The target was a DUF6888 domain-containing protein from Cyanophyceae, the cyanobacteria; the sequence used may represent one domain of it.

Target sequence: MRIANCELRIVLTREATEAQLKSLYRVGYQLTYTMLQPIHLICLDNRTLNIYILAGHNEELEFQILPNGEVF

The binder was an antibody Fv with this starting sequence: VH: QVQLVQSGAEVKKPGASVKVSCKASGYTNNNAPINWVRQAPGQGLEWMGWIDVIRGITDYAQKVQGRVTMTADTSTSTAYMDLRSLRSDDTAVYYCAREKRSREIFTTLVWGQGTTVTVSS VL: DIVMTQTPLSLSVTPGQPASISCKSSQSLLDSNGIIALYWYLQKPGQPPQLLIYEASNRFSGVPDRFSGSGSGTDFTLKISRVEAEDVGIYYCMQLLEIPLTFGQGTKVEIK

Predicted complex (target, then binder):
Amino acid sequence: MRIANCELRIVLTREATEAQLKSLYRVGYQLTYTMLQPIHLICLDNRTLNIYILAGHNEELEFQILPNGEVF
Amino acid sequence: QVQLVQSGAEVKKPGASVKVSCKASGYTNNNAPINWVRQAPGQGLEWMGWIDVIRGITDYAQKVQGRVTMTADTSTSTAYMDLRSLRSDDTAVYYCAREKRSREIFTTLVWGQGTTVTVSS
Amino acid sequence: DIVMTQTPLSLSVTPGQPASISCKSSQSLLDSNGIIALYWYLQKPGQPPQLLIYEASNRFSGVPDRFSGSGSGTDFTLKISRVEAEDVGIYYCMQLLEIPLTFGQGTKVEIK
Repeated sequence: MRIANCELRIVLTREATEAQLKSLYRVGYQLTYTMLQPIHLICLDNRTLNIYILAGHNEELEFQILPNGEVF
Repeated sequence: QVQLVQSGAEVKKPGASVKVSCKASGYTNNNAPINWVRQAPGQGLEWMGWIDVIRGITDYAQKVQGRVTMTADTSTSTAYMDLRSLRSDDTAVYYCAREKRSREIFTTLVWGQGTTVTVSS
Repeated sequence: DIVMTQTPLSLSVTPGQPASISCKSSQSLLDSNGIIALYWYLQKPGQPPQLLIYEASNRFSGVPDRFSGSGSGTDFTLKISRVEAEDVGIYYCMQLLEIPLTFGQGTKVEIK
């Protein structure tokens, strides 16, 4: 049973690009310090090679970071 | 709550084309990849292809390569599957399936209700 | 492509008796995150597939506890401890590790 706390899960088992890592830092900073939102999941999707981010108190915030660093 | 609503049933003649739509409604991220899966009468589930809606990149099953085009319109949260040069063995129920992640389920699929396409002469 | 093989393809079960369905994948379904990308669906007559078990062993919300999933690597099992009339349909295993998504052939479960 998972504990009902804000546990962050990070899975970057393949190399993210430098551009992806820079954007990840920027988005993470904005979520954490500007928007005051919890981050729940950060992972690299092996099919698209995008970094996926799940955030928000109700899991309502989703972001993807392309290999070139663009954020969607 | 994500819900996928597909367009209605179609009856087509061999050689025609069909375009099936799949609209996400509710609170959904319209950037998730969309899979298309079909099921011929009395048969199992067959993957037809996939679209990365952010980049518009597609990958199609070899059996339908050259006859299928998958697109997405992010402004309307609608994905499309266009199958051309229809044959009688294309008679099937066509499903869209959208990927979803959550804390509990790392990745799952949300399925549309299905669209019956009947190809007969 | 990952080949998914289900056995048996058909089951006729007396009501209240157990049922067991096997699914074997041609390669491991354990992803780099430690998640087993194996899913069980029930397709009732005239309906789209409905999720029963996610990530090999977890029951989806609202699924009765008579359903259980187990297995790892390449060998997976769905068990129904006591089959009821509402359990009739075709059961599929599916892998979500890589594209193309692939499915077992299906197991038709009937009440005799």

The site combined strand residues of the target, including L41, C43, Y52, Q64, L66 and F72, with loops bearing R47, T48 and E59. Numbering runs sequentially along each chain and follows no antibody convention. All structures and binding effects described here were computed, not measured in experiments.

## Round 1

Heavy-chain R55H was paired with light-chain S32K. The arginine had rested against target L66, and the serine against target T13. Predicted binding was weaker. The variant could not be placed reliably on the target, leaving the cause unclear.

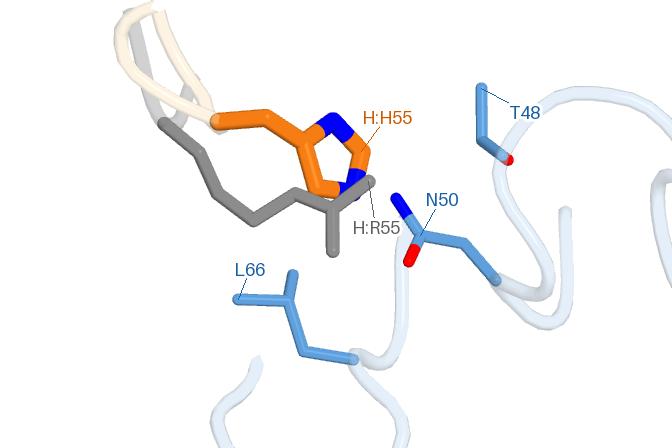
Heavy-chain R55H near target T48, N50 and L66, with the old side chain gray, the new one orange and target residues blue. In every panel, a dashed line is a polar contact in that particular model; a bond that most other predictions lack is treated as absent in the text.

## Round 2

Heavy-chain S102Y enlarged a CDR-H3 serine that only grazed target L54 and E59. Predicted binding was essentially unchanged, and the replacement was not kept. The tyrosine packed against target E59, and heavy-chain K100 gained a salt bridge to target E62. Such pairings may only repay the cost of shedding water.

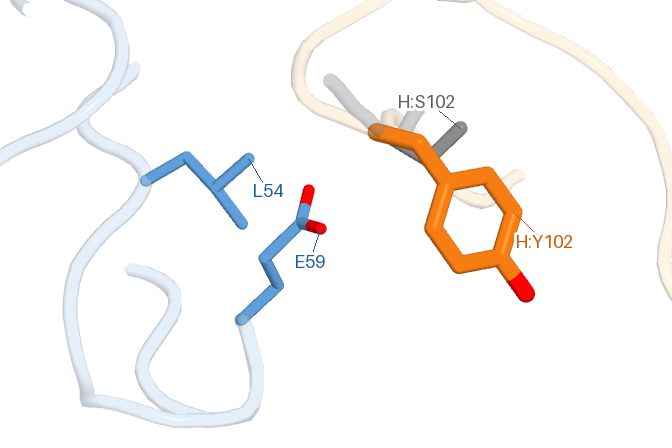
Heavy-chain S102Y beside target L54 and E59.

## Round 3

Heavy-chain I54M and F106S altered two hydrophobic contacts: the isoleucine lay against target Q64, L66 and F72, and the phenylalanine against target L41 and C43. The pair was computed to be unfavorable. No dependable binding geometry emerged; lost nonpolar packing was a plausible cause.

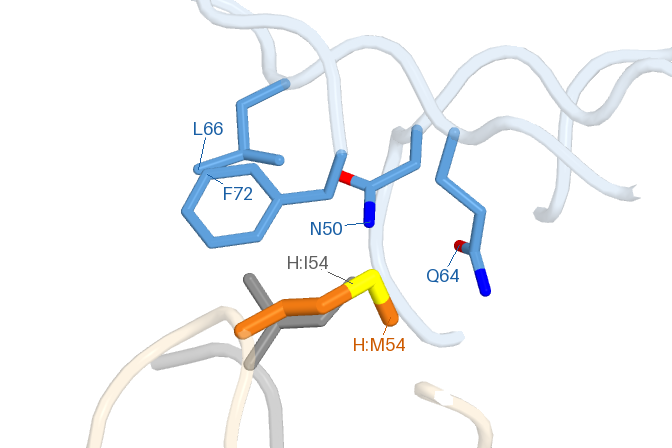
Heavy-chain I54M with target Q64, L66 and F72.

## Round 4

This round combined heavy-chain N31I, K100R and R101Y. The asparagine made a backbone hydrogen bond to target Q64, and the lysine had no consistent partner. The arginine packed against target L41, C43 and Y52 and formed a salt bridge with target D45, close to the like charge of target R47. The result was a predicted loss. With the complex poorly defined, no single replacement could be blamed.

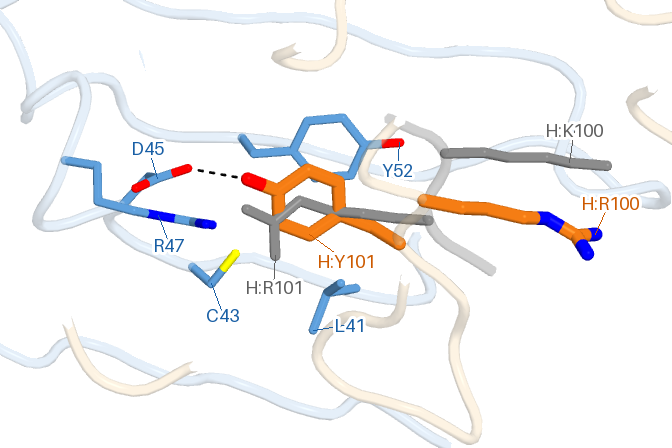
Heavy-chain R101Y and K100R with target L41, C43, D45, R47 and Y52.

## Round 5

Heavy-chain R101Y returned with heavy-chain N29S and light-chain I99L. Besides the arginine's contacts, these involved the asparagine's packing against target E62 and the isoleucine's faint contact with target R47. The modelled interaction got weaker. Again, the structure was too uncertain to explain why.

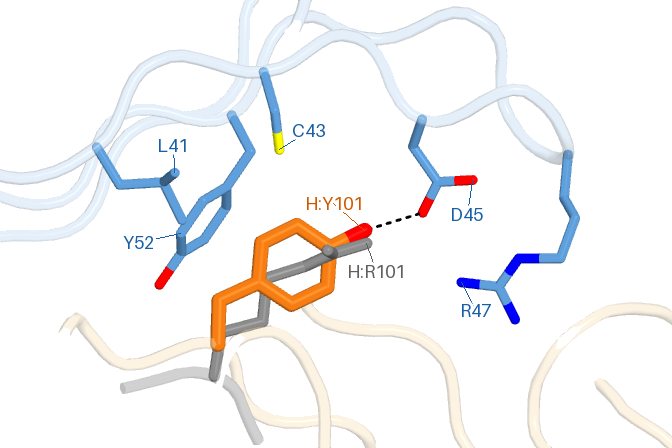
Heavy-chain R101Y among target L41, C43, D45, R47 and Y52.

## Round 6

Heavy-chain N31T and light-chain S32Q exchanged polar residues facing target Q64 and T13, respectively. Predicted affinity stayed about level, and neither was retained. Both contacts survived, and threonine added a hydrogen bond to target Q64, perhaps merely replacing one to water.

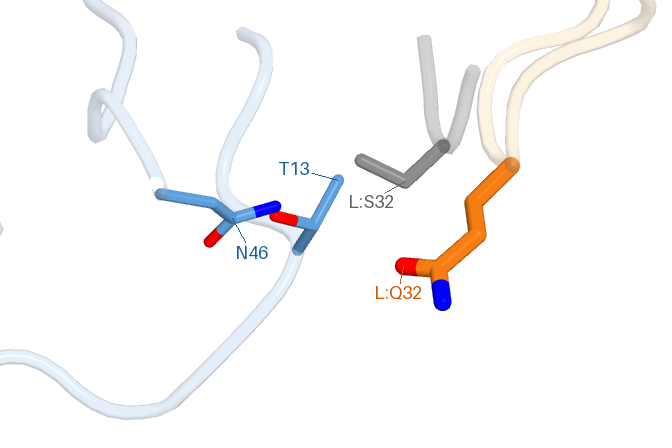
Light-chain S32Q near target T13 and N46.

## Round 7

Heavy-chain R101G removed the side chain spanning target L41, C43, D45 and Y52, while light-chain S32M changed the neighbor of target T13. Together they were expected to reduce affinity. No convincing complex was obtained. Glycine probably left a gap and loosened CDR-H3, although its effect was not isolated.

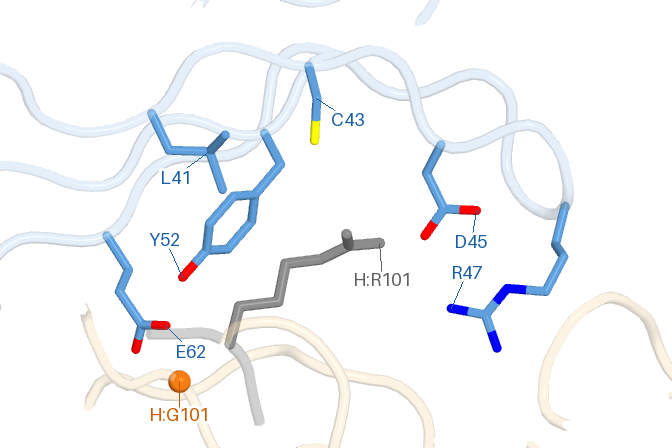
Heavy-chain R101G, overlaid on the earlier pose, with target L41, C43, D45 and Y52.

## Round 8

Light-chain S32V alone replaced the CDR-L1 serine lying against target T13. There was little predicted change, so serine stayed. Valine only brushed target T13 and N46, suggesting that this position contributed little.

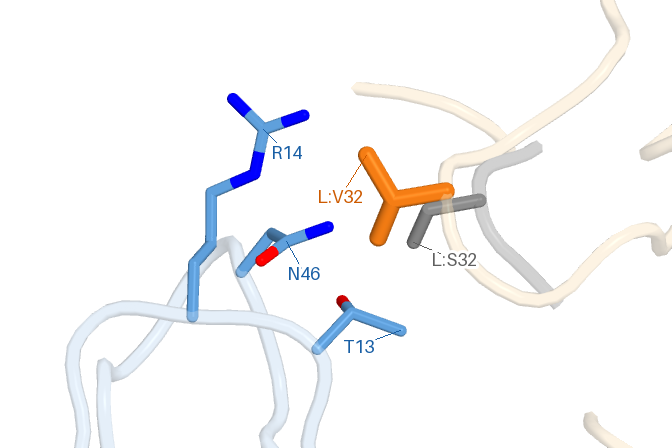
Light-chain S32V beside target T13, R14 and N46.

## Round 9

Heavy-chain I54F, R55Y and R103I came together. The first two positions covered the patch around target L66; the third packed against target H40 and held target E59 through a salt bridge and a backbone hydrogen bond. The combination was computed to be unfavorable. Its placement was uncertain, but crowding in CDR-H2 or loss of the charge pair could have contributed.

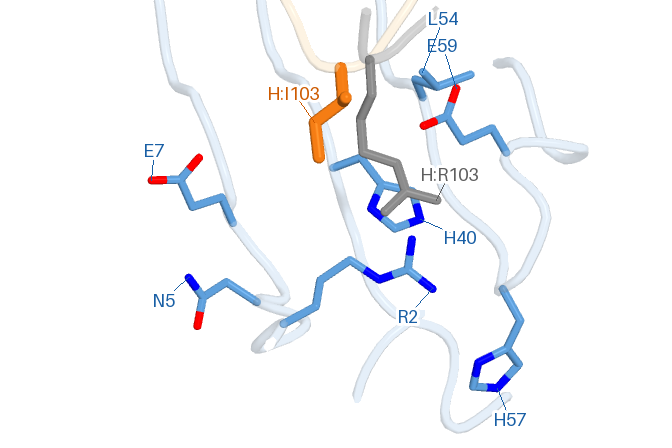
Heavy-chain R103I with target H40, L54, H57 and E59.

## Round 10

Heavy-chain I54Q and R55Y changed the residues covering target Q64, L66 and F72, and light-chain S32T changed the contact with target T13. Predicted binding weakened, leaving the starting sequence as the best design so far. No trustworthy pose was found, though a polar glutamine may have suited that largely hydrophobic patch poorly.

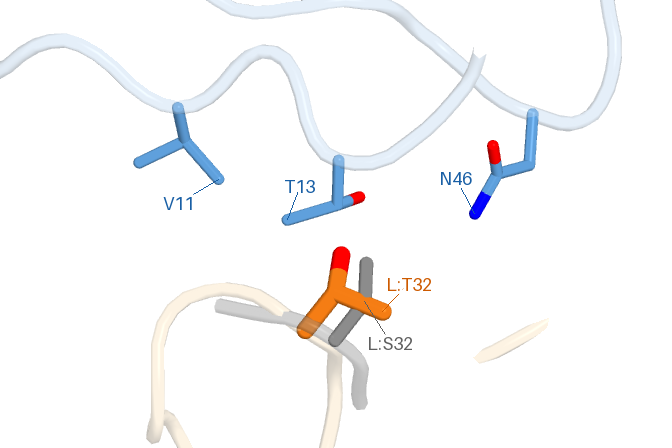
Light-chain S32T, overlaid on the earlier pose, with target V11, T13 and N46.

## Round 11

Heavy-chain A32L lengthened a CDR-H1 residue that had no stable contact with the target. Predicted binding was stronger, and this became the best design so far. Leucine reached target Y52, the binder shifted, and heavy-chain R103 gained a hydrogen bond to target H40. The larger nonpolar side chain probably filled space beside the aromatic ring that alanine could not reach.

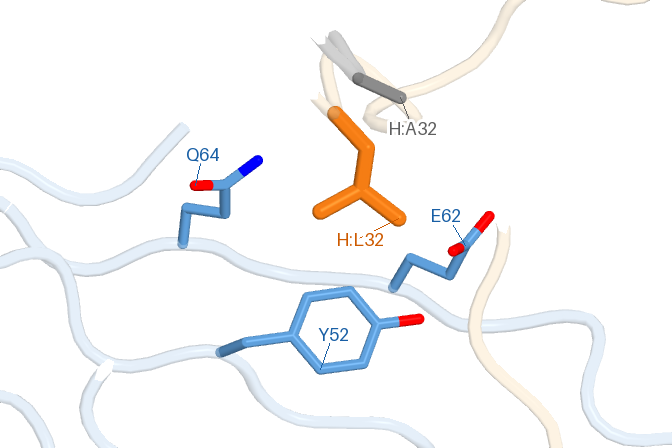
Heavy-chain A32L with target Y52, E62 and Q64.

## Round 12

Heavy-chain R101Q replaced the arginine that now lay against target L41 and Y52 while still pairing with target D45. A large predicted loss followed. The variant had no well-defined pose. Glutamine presumably gave up the salt bridge without offering enough packing surface in return.

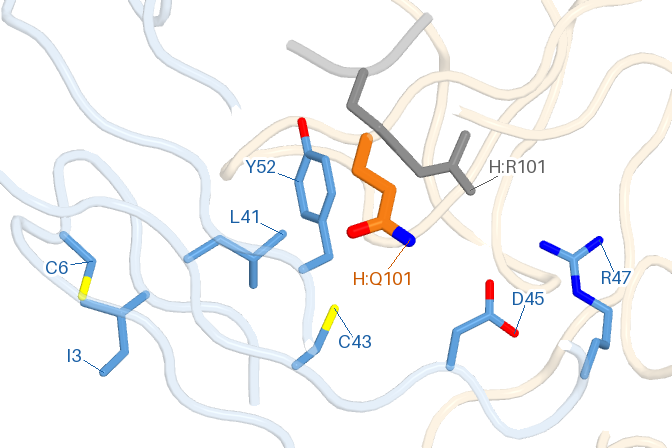
Heavy-chain R101Q among target L41, D45, R47 and Y52.

## Round 13

Heavy-chain P33S and I54V accompanied light-chain L101H. The proline had skimmed target R47 and T48, the isoleucine covered target Q64, L66 and F72, and the leucine met target I3. The modelled interaction weakened. In a shifted pose, valine no longer reached target Q64, histidine lacked the target I3 contact, and heavy-chain R103 lost its hydrogen bond to target H40. Thinner packing at several points was a likely explanation.

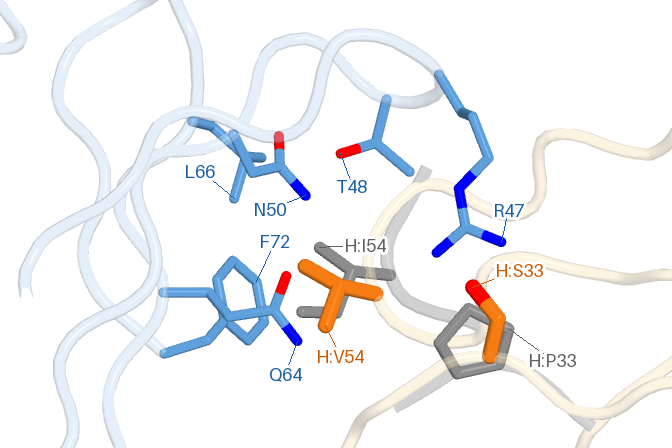
Heavy-chain I54V and P33S with target R47, T48, Q64, L66 and F72.

## Round 14

Heavy-chain L32Q and W50Y were combined with light-chain L101M. The old residues touched target Y52, the target R47–T48 pair and target I3, respectively. The set was expected to reduce affinity. All these contacts disappeared as the binder moved. Glutamine hydrogen-bonded to target Q64, but heavy-chain N31 lost its own bond there. New contacts, including a salt bridge from heavy-chain R98 to target E62, apparently did not compensate.

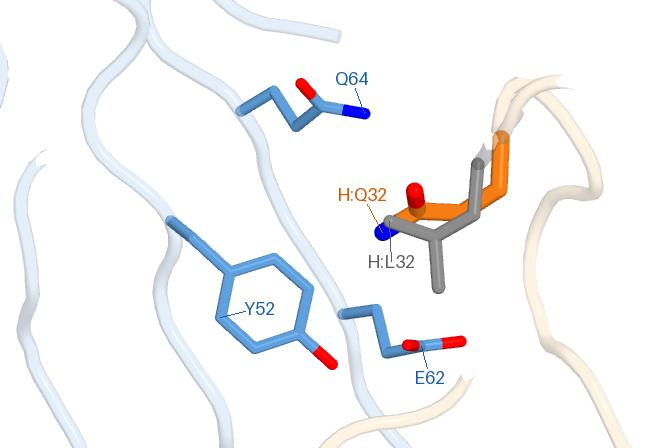
Heavy-chain L32Q with target Y52, E62 and Q64.

## Round 15

Heavy-chain S102N and F106Y changed a serine at the fringe of target L54 and E59 and a phenylalanine resting on target L41. Predicted binding was much weaker. Asparagine remained peripheral, while tyrosine met target C43 and hydrogen-bonded to the backbone of target L44. Accommodating the hydroxyl may have been costly, but the contacts did not explain so large a loss.

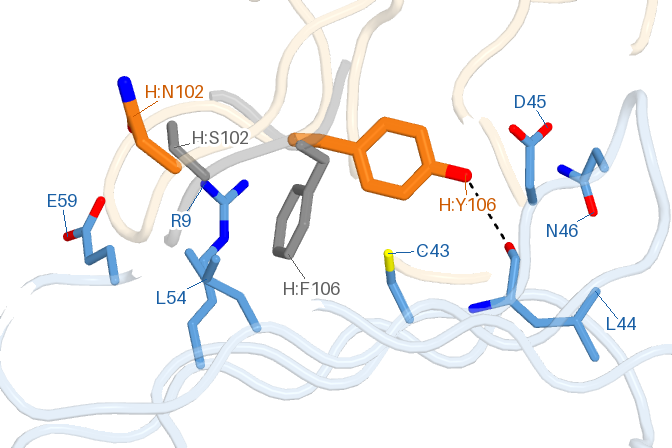
Heavy-chain F106Y and S102N with target C43, L44, L54 and E59, the old binder overlaid on the new pose.

## Round 16

Heavy-chain D52E, R55Q and T107M were introduced together. The aspartate touched target T48; the arginine bonded to that residue's backbone and lay against target L66 and P67; the threonine scarcely reached target I3. The result was a predicted gain, and all three were carried forward. Glutamine hydrogen-bonded to target N50 while still touching target L66, glutamate stayed against target T48, and methionine grazed target R47. The new amide pairing may have helped, but credit could not be divided.

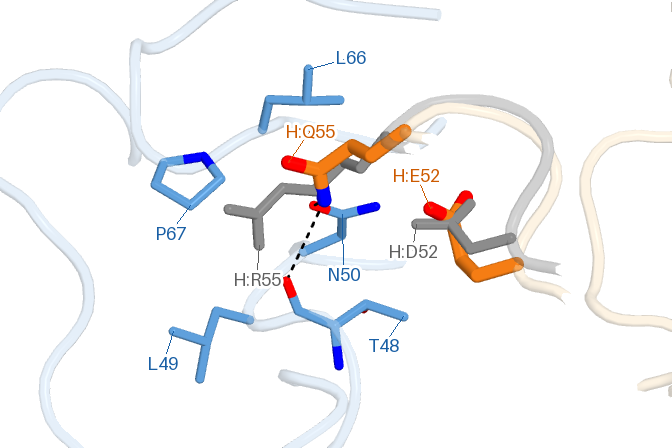
Heavy-chain R55Q and D52E with target T48, N50, L66 and P67.

## Round 17

Heavy-chain E52D restored the original residue beside target T48, while heavy-chain R101Y replaced the arginine lying across target L41, C43 and Y52 and paired with target D45. The modelled interaction got stronger, giving a new best design so far. Aspartate still touched target T48. Tyrosine preserved the packing, giving up the salt bridge but also the like-charge approach to target R47. As the pose shifted, heavy-chain F106 moved off target L41 and met target C6, whose backbone hydrogen-bonded with light-chain N33.

A neutral ring plausibly suited this hydrophobic patch bordered by mixed charges. Yet the same replacement had accompanied predicted losses in rounds 4 and 5, so any benefit may have depended on the surrounding sequence or been masked there by other replacements.

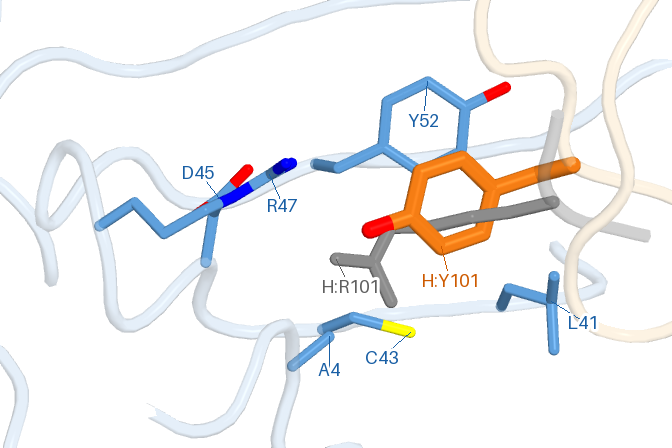
Heavy-chain R101Y with target A4, L41, C43, D45, R47 and Y52.

## Round 18

Heavy-chain Y101F removed the hydroxyl from the ring covering target L41, C43 and Y52. Alongside it, light-chain L97Y replaced a leucine that touched target R2 and shared a backbone hydrogen bond with target I3. The pair was computed to be unfavorable and was dropped. The light-chain tyrosine kept both contacts, whereas phenylalanine exchanged target C43 for A4. Hydrogen bonds from heavy-chain N29 to target E62 and light-chain N33 to target C6 vanished, suggesting that one or both replacements disturbed the wider fit.

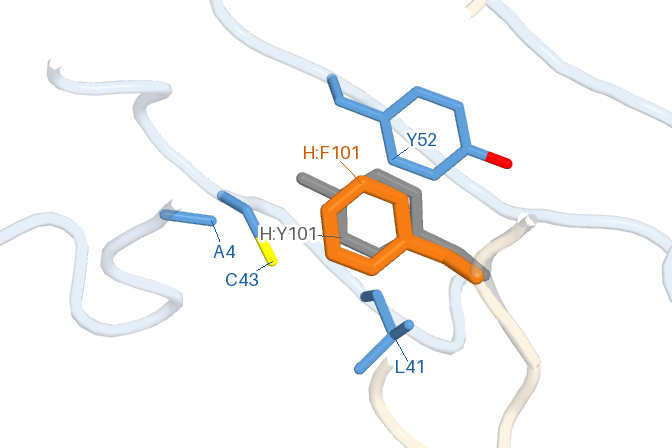
Heavy-chain Y101F with target A4, L41, C43 and Y52.

## The resulting design

The best design overall came from round 17 and carried heavy-chain A32L, R55Q, R101Y and T107M. Its predicted binding was far stronger than that of the start, with moderate confidence in the modelled interface.

Final sequence: VH: QVQLVQSGAEVKKPGASVKVSCKASGYTNNNLPINWVRQAPGQGLEWMGWIDVIQGITDYAQKVQGRVTMTADTSTSTAYMDLRSLRSDDTAVYYCAREKYSREIFMTLVWGQGTTVTVSS VL: DIVMTQTPLSLSVTPGQPASISCKSSQSLLDSNGIIALYWYLQKPGQPPQLLIYEASNRFSGVPDRFSGSGSGTDFTLKISRVEAEDVGIYYCMQLLEIPLTFGQGTKVEIK

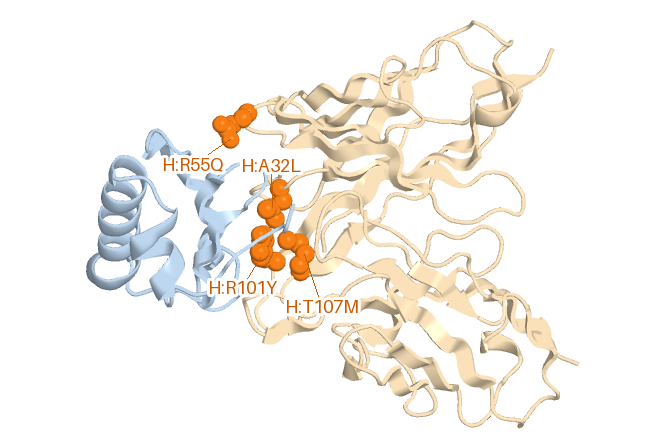
The final complex, with the target pale blue, the binder pale orange and side chains that differ from the start as orange spheres.

The predictions favored hydrophobic coverage of the target's strands: heavy-chain L32 on target Y52, heavy-chain I54 on target L66 and F72, and heavy-chain F106 on target C43 and the nearby loop residue C6. Heavy-chain position 101 appeared to need a large side chain across target L41 and Y52, with tyrosine favored in the final setting.

Around this core, the favored design placed heavy-chain R103 against target E59, heavy-chain Q55 beside target N50, and heavy-chain W50 over target R47 and T48. Light-chain N33, L97 and I99 hydrogen-bonded to the target's N-terminal backbone, while light-chain position 32 tolerated modest changes.

The predictions argued against glutamine at heavy-chain position 101, and against combinations that put glycine there or made the hydrophobic residues at heavy-chain positions 32, 54 or 106 smaller or more polar. Extra hydrogen bonds or salt bridges did not ensure a predicted gain, especially when packing was lost in exchange.